Client: The target is the Arf-GAP domain of sporulation protein SPS18 from Saccharomyces cerevisiae: ENRKRLLRAKKAAGNNNCFECKSVNPQFVSCSFGIFICVNCANLLRGMGTNIFCVKSITMDNFEEKDVRRVEKSGNNRFGSFLSKNGILQNGIPLREKYDNLFAKSYKRRLANEVRSNDI

The starting antibody Fv, numbered sequentially along each chain, is: VH: QITLKESGPTLVKPTQTLTLTCSFSGFSLNTPGVQVGWIRQPPGKALEWLALIFARPDLGHTTSLKTRLTISKDTSKNQVVLTMTNMDPVDTATYYCARAIVIISKLPQFIDIWGQGTTVTVSS VL: ELVLTQPPSVSAAPGQKVTISCSGSSSKLGKNPVSWYQQLPGTAPKLLIYDNNKRPSGIPDRFSGSKSGTSATLGITGLQTGDEADYYCGTQDGSTGANVFGGGTELTVL

The predicted pose of the binder on its target:
């Protein structure tokens, strides 16, 4: 059930390309930001630590309801637009500066609140 | 059956740009979790990582050499190309290309297959 | 920047056991797994241990690896003269994506 929901979410615009490198058919998600990423970028991003960037394999890991809802409400295009709107460059900056800043923390908090306020 | 072979000049002069090509067979860079990178080893010295083929060109490079290195790929030819600018005699080394693997579960990365290496001498 | 420190050399007699340490300069070693590479004289390195303690096919079980905190260890039992080589630990620096190698350890089998 949760895996089917993630695969459905992956079909939404922007989600079938890795958020970082645009490779087709990403197999991982960030539960923190609700974005889709490929295995090679997931390998690198997990090195920042689970407090900053939590990574799960769509096929190999178990997902809680809250994780699936974050992915469904977020997505690559939404997070990308958020970064752009707040002046965070997508290229040429260290990964920690991209994901471990006050805007990124605010995005994660807002996403978590949206999941709770829309409980069904 | 999996091979990687380095090719390029064996002698370059100081300040010149070195271009090395890694030609590989038995695998594809299109396979998820497969990567190619470059390592060098000066005579009698330790291994030194250089660069990893990555979608972000600013990642995978050893920090001290980052401004001198460019790495690119041609997936249709099974080739990865390393370019290193402003060569100096201290850059004399054996240069290896190597395959790196990321395992899907838990995402460990390691170098599993090395080329035989090519020796590059930087001298007037 | 992550630095991996290895002893420059170790030695032991045939049949004995030896360990080679690999210590990280920061807590970053505790996050990423360690690999070990063997370089026989005049040859390219080859993978010996990956993911801290796993052996690829063809590596005998007298080679072992472990990792605890900021330190990793390669163990070799039943030493043979053919084990005489340089041994390198390696790991990925999560902040840059680059790999980092230790300085290497020269194993002499007396």

Consultant: All structures and binding effects here are computed estimates, which experiments would have to confirm.

Client: Does VH D58->T, in CDR-H2, impair binding? The starting design has no reliable pose, so the aspartate's contacts are unknown.

Consultant: No, predicted binding stays about the same. Removing the charge leaves the pose unsettled, and the starting design remains the incumbent.

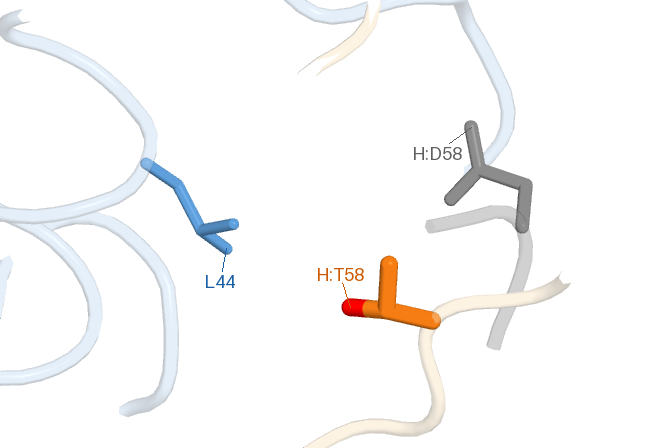
VH D58->T near target L44, with the old binder laid onto the new pose, the old side chain gray, the new one orange and target residues blue. In every panel, a dashed line is a polar contact in that particular model; the discussion ignores those that don't recur across predictions.

Client: Tell me if VH P32->D and Q35->M in CDR-H1, with VH D58->G, compromise binding. None of the old residues has a known partner.

Consultant: Yes, predicted binding is compromised. Losing a proline and adding a glycine might loosen the loops, but there is still no dependable pose to explain the result.

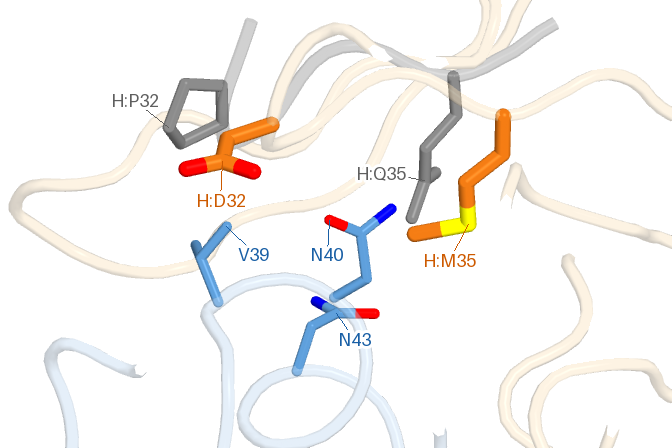
VH Q35->M and P32->D, with target V39, N40 and N43.

Client: Do VH Q35->N and R56->E, with VL G97->W in CDR-L3, reduce binding? Again, the old contacts are unknown.

Consultant: Yes, they are predicted to reduce it. This variant shortens an amide, reverses a CDR-H2 charge and adds a bulky ring. Its placement is uncertain, so the cause stays open.

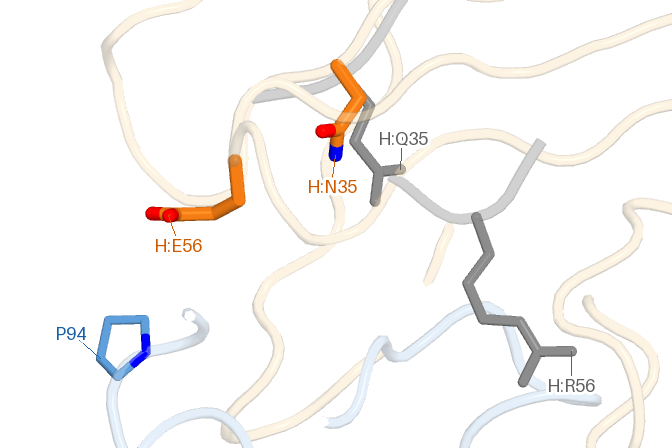
VH R56->E and Q35->N, with target P94 and the old binder laid onto the new pose.

Client: Is binding diminished with VH Q35->M plus the CDR-H2 changes VH R56->H and L59->K? These positions also lack assigned contacts.

Consultant: Yes, modelled binding is diminished. No trustworthy pose emerges to show why, and the starting design stays.

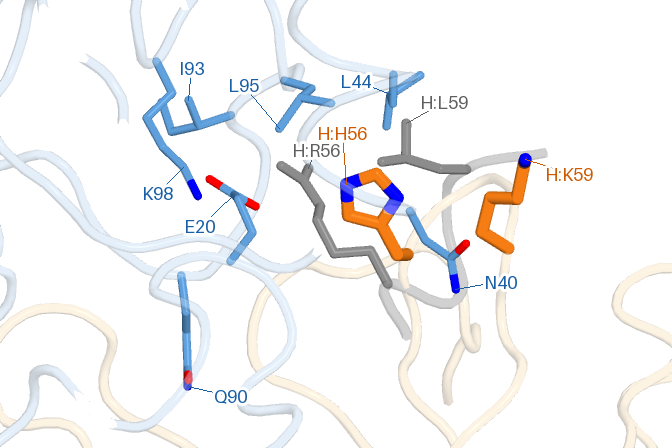
VH R56->H and L59->K, with target residues including E20, L44 and L95.

Client: VL N32, in CDR-L1, likewise has no known partner. Does N32->E give better affinity than the incumbent has?

Consultant: Yes, far better predicted affinity. A defined pose appears, with VL E32 forming a salt bridge to target R46. Replacing a neutral amide with a longer, negatively charged side chain probably anchors the antibody on that helical arginine. This variant becomes the incumbent.

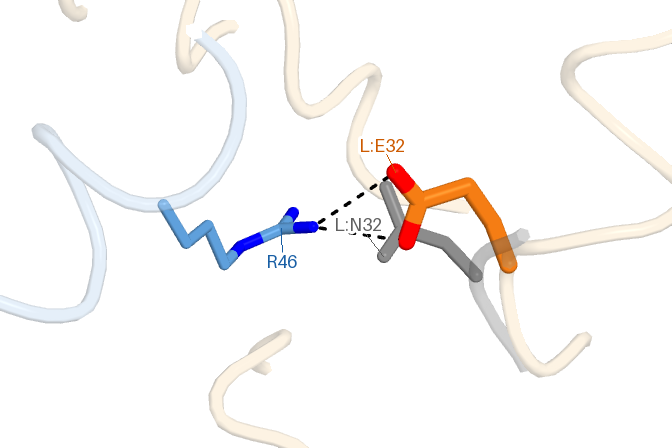
VL N32->E and target R46, with the old binder laid onto the new pose.

Client: VH V34 grazes target N40, VH Q35 grazes target N40 and N43, and VH S105 in CDR-H3 rests against target M60. What is the expected effect of V34->Y, Q35->L and S105->V?

Consultant: They are expected to diminish binding greatly. VH L35 sits against target N40, but VH Y34 still only skims it, and VH V105 hardly reaches target M60. Despite some new CDR-H2 packing, VH I104 loses target M60 and VH D58 loses its hydrogen bond to the target R96 backbone. Those losses may outweigh the gains, though no single change can be blamed.

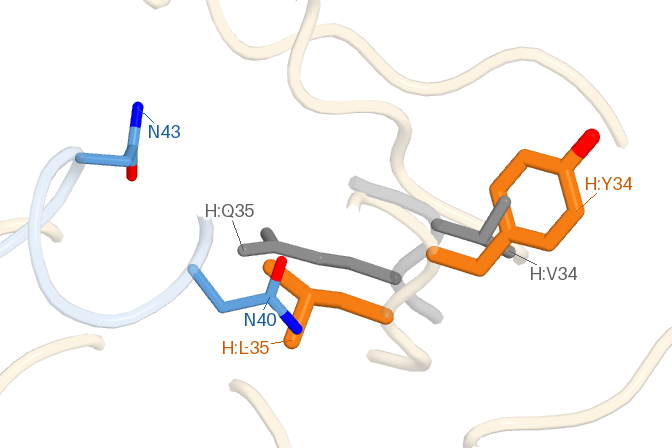
VH Q35->L and V34->Y, with target N40 and N43.

Client: VH F54 in CDR-H2 lies against target N40. In CDR-L3, VL G94 brushes target L44, R46 and G47, and the VL S95 backbone hydrogen-bonds to target R96. Do F54->L, G94->S and S95->L impair binding?

Consultant: Yes, predicted binding is severely impaired, and the pose becomes unreliable. Enlarging neighbouring CDR-L3 residues might crowd the target helix, but their effect cannot be separated from the VH change.

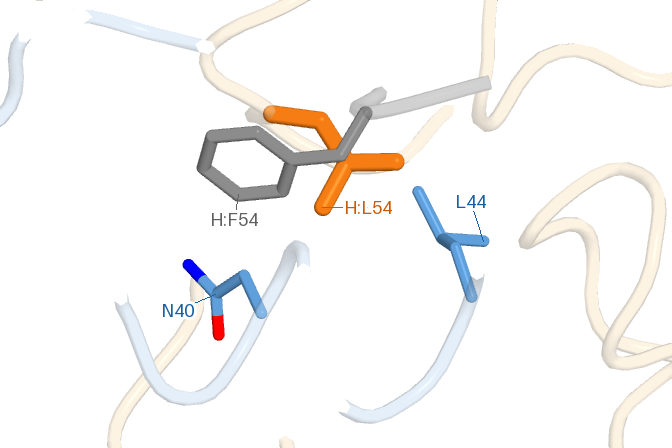
VH F54->L, with target N40 and L44.

Client: In the incumbent, VH D58 rests on target P94 and hydrogen-bonds to the backbone of target L95 and R96. Tell me if D58->I compromises binding.

Consultant: Yes, modelled binding is badly compromised, and no clear pose survives. An aspartate can accept hydrogen bonds from backbone NH groups exposed at the start of a helix. Isoleucine's side chain cannot, which probably explains the loss. Threonine may be tolerated in the starting design because there is no settled interface to disrupt.

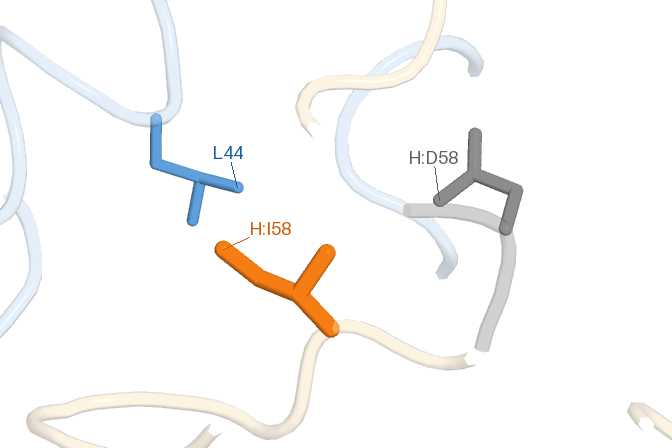
VH D58->I and target L44, with the old binder laid onto the new pose.

Client: VH D58 holds that same backbone, VH P108 in CDR-H3 leans on target R46, and VL G97 just reaches target L44. Do D58->V, P108->W and G97->L reduce binding?

Consultant: Yes, they sharply reduce predicted binding and leave the pose undefined. Valine shares isoleucine's inability to form side-chain hydrogen bonds, and the two bulkier residues may also crowd the helix around target R46.

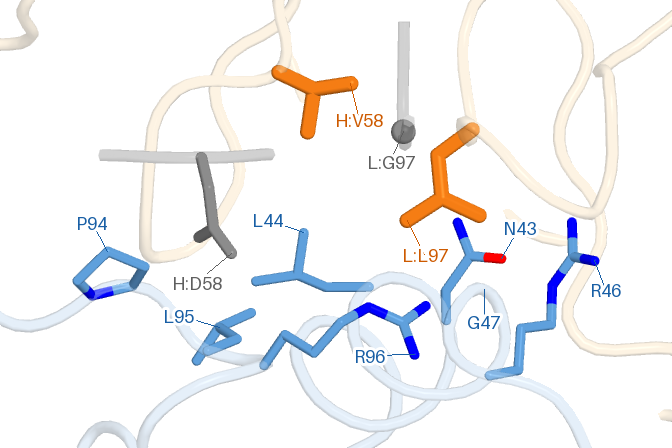
VL G97->L and VH D58->V, with target residues including L44, R46, P94, L95 and R96.

Client: Is binding diminished with VL G94->S alone? The glycine lightly touches target L44, R46 and G47.

Consultant: Yes, it is predicted to be diminished. The serine only skims target L44 and G47. Although VH Q35 gains a hydrogen bond to target N40, VH F54 loses its packing there, and VH D58 loses both target P94 and its bond to the target L95 backbone. The added side chain may shift the antibody at the expense of CDR-H2. The incumbent still carries only VL N32->E.

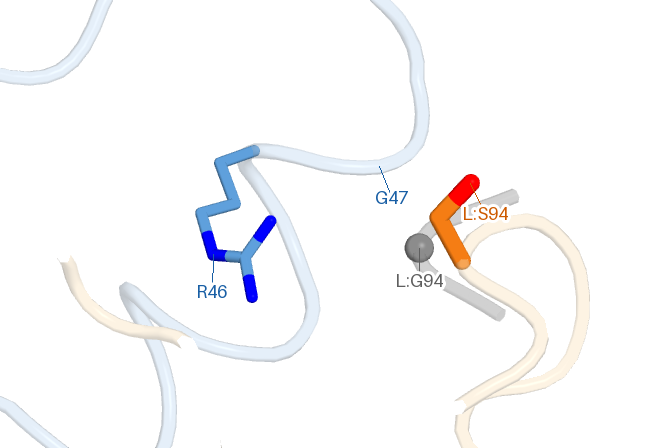
VL G94->S, with target R46 and G47.

Client: VH Q35 brushes target N40 and N43, VH A100 in CDR-H3 has no steady contact, and VL G94 skims the same target helix. Do Q35->M, A100->T and G94->S give better affinity than the incumbent has?

Consultant: Yes, slightly better predicted affinity, and all three are carried forward. VH M35 nestles against target N40 and L44, VH T100 makes no steady contact, and VL S94 grazes target R46 and G47. VH L52 also meets target L44, and VH R56 bonds to the target I93 backbone.

Against that, VH R56 nears the like charge of target K98, VH F54 leaves target N40, and backbone hydrogen bonds between VH D58 and target R96 and between VL Q92 and target R46 disappear. Better hydrophobic cover of target L44 may tip the balance. Methionine cannot take sole credit, however, and it also appears in two poorer variants of the starting design.

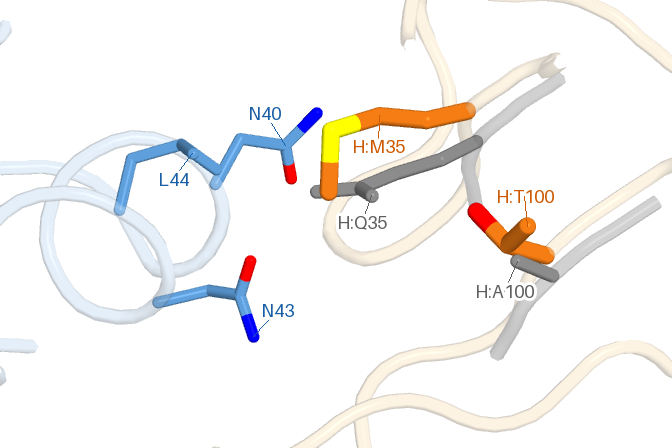
VH Q35->M and A100->T, with target N40, N43 and L44.

Client: VH V36 in CDR-H1 has no steady contact, VH F54 now lies against target C41, L44 and L95, and VH Q109 in CDR-H3 hydrogen-bonds to target N43. What is the expected effect of V36->L, F54->L and Q109->S?

Consultant: They are expected to enhance binding slightly, making this the incumbent. VH L36 has no lasting contact, VH L54 keeps target L44, and VH S109 only brushes target N43. VH M35 gains packing against target N43 and VL S94 against target R46, while VH I104 loses target F28.

Smaller side chains may let their neighbours settle closer, but the contacts do not clearly explain the gain. VH F54->L also occurs in a much poorer variant, so leucine is not established as better in itself.

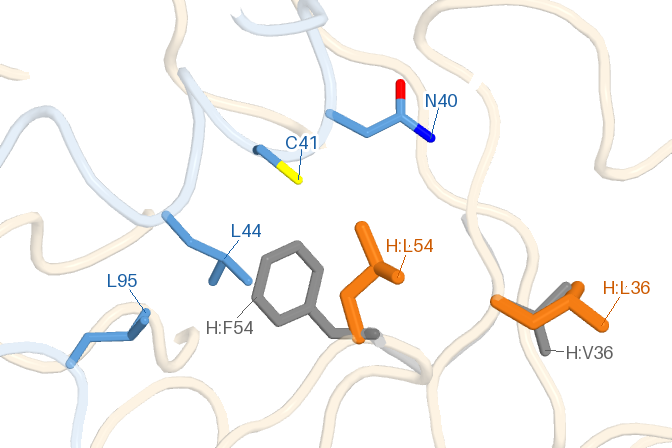
VH F54->L and V36->L, with target N40, C41, L44 and L95.

Client: The VH V34 backbone bonds to target N40, VH D58 grips the target's P94 to R96 stretch, and VH L59 covers target L44 and L95. Do V34->S, D58->E and L59->M impair binding?

Consultant: Yes, computed binding is greatly impaired, with no dependable pose. Glutamate keeps the charge, but its extra length may misplace the carboxylate. Either accompanying change could contribute too.

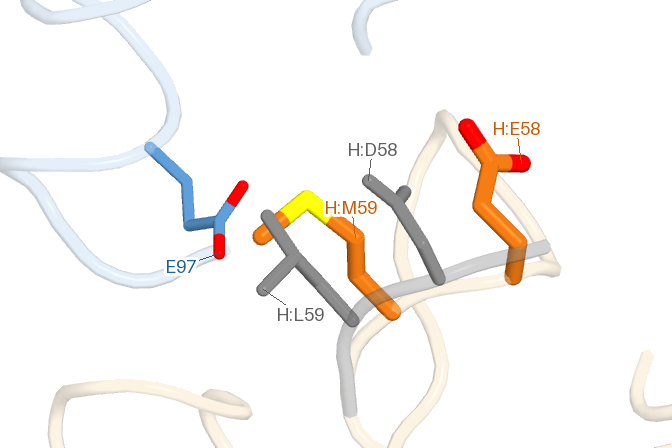
VH L59->M and D58->E, with target E97 and the old binder laid onto the new pose.

Client: VH R56 forms a salt bridge with target E20 and rests on target L95, while VH D58 and L59 have the contacts just described. Tell me if R56->H, D58->G and L59->K compromise binding.

Consultant: Yes, predicted binding is severely compromised, and the placement becomes uncertain. Plausibly, histidine gives up the salt bridge, glycine removes the carboxylate's hydrogen bonds, and lysine brings charge onto a hydrophobic patch. Their separate costs are unknown.

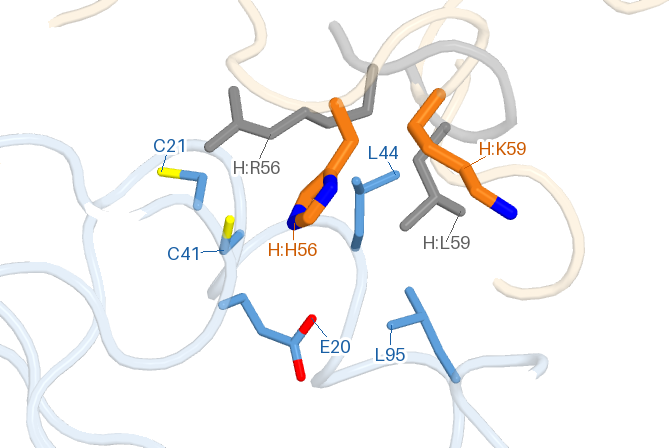
VH R56->H and L59->K, with target residues including E20, L44 and L95 and the old binder laid onto the new pose.

Client: VH G33 and V34 in CDR-H1 both bond to target N40 through their backbones, and VL E32 pairs with target R46. Do G33->D, V34->Q and E32->Y reduce binding?

Consultant: Yes, they greatly reduce modelled binding, and the pose is no longer reliable. Tyrosine cannot make the salt bridge, which is a likely cause, though replacing the glycine could also distort CDR-H1.

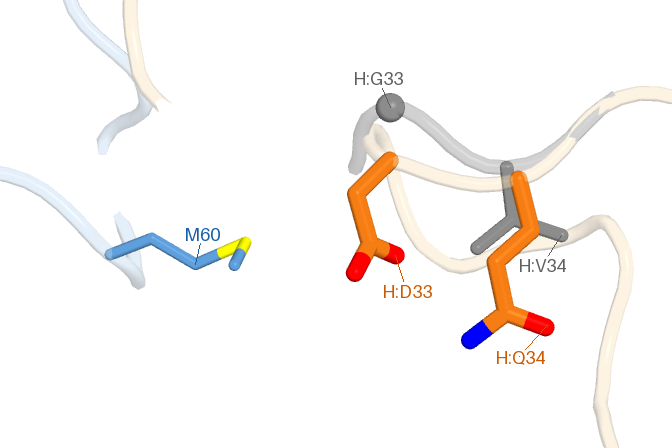
VH G33->D and V34->Q, with target M60 and the old binder laid onto the new pose.

Client: Which design is best overall?

Consultant: The incumbent, carrying VH Q35->M, V36->L, F54->L, A100->T and Q109->S with VL N32->E and G94->S. Its predicted binding is far better than the starting design's, with moderate confidence in the interface. Its sequence is: VH: QITLKESGPTLVKPTQTLTLTCSFSGFSLNTPGVMLGWIRQPPGKALEWLALILARPDLGHTTSLKTRLTISKDTSKNQVVLTMTNMDPVDTATYYCARTIVIISKLPSFIDIWGQGTTVTVSS VL: ELVLTQPPSVSAAPGQKVTISCSGSSSKLGKEPVSWYQQLPGTAPKLLIYDNNKRPSGIPDRFSGSKSGTSATLGITGLQTGDEADYYCGTQDSSTGANVFGGGTELTVL

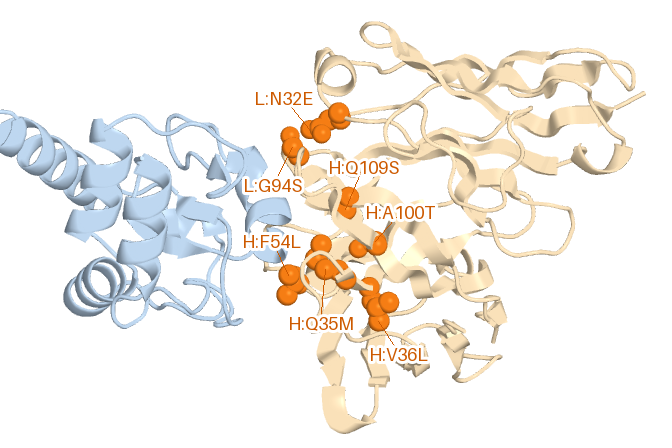
The final complex, with the target pale blue, the binder pale orange and side chains that differ from the start as orange spheres.

Client: What does this target want from a binder?

Consultant: The predictions favor two acidic anchors, each supported by a single change: glutamate at VL 32 for target R46, and aspartate at VH 58 for the backbone of target L95 and R96.

The remaining preferences rest on modelled contacts and combined changes. Leucines at VH 52, 54 and 59 cover target L44, and arginine at VH 56 pairs with target E20. Target N40 takes hydrogen bonds from the VH G33 and V34 backbones, with flexible VH M35 alongside. Nonpolar VH V102, L107 and P108 line the target helix from V39 to R46, while the polar VL Q92 bonds to target N43 and R46.

The predictions argue against giving up either anchor, particularly for a hydrophobic residue at VH 58. More tentatively, they disfavor charge at VH 59 and bulky additions to CDR-L3, where even serine at VL 94 is unfavorable on its own.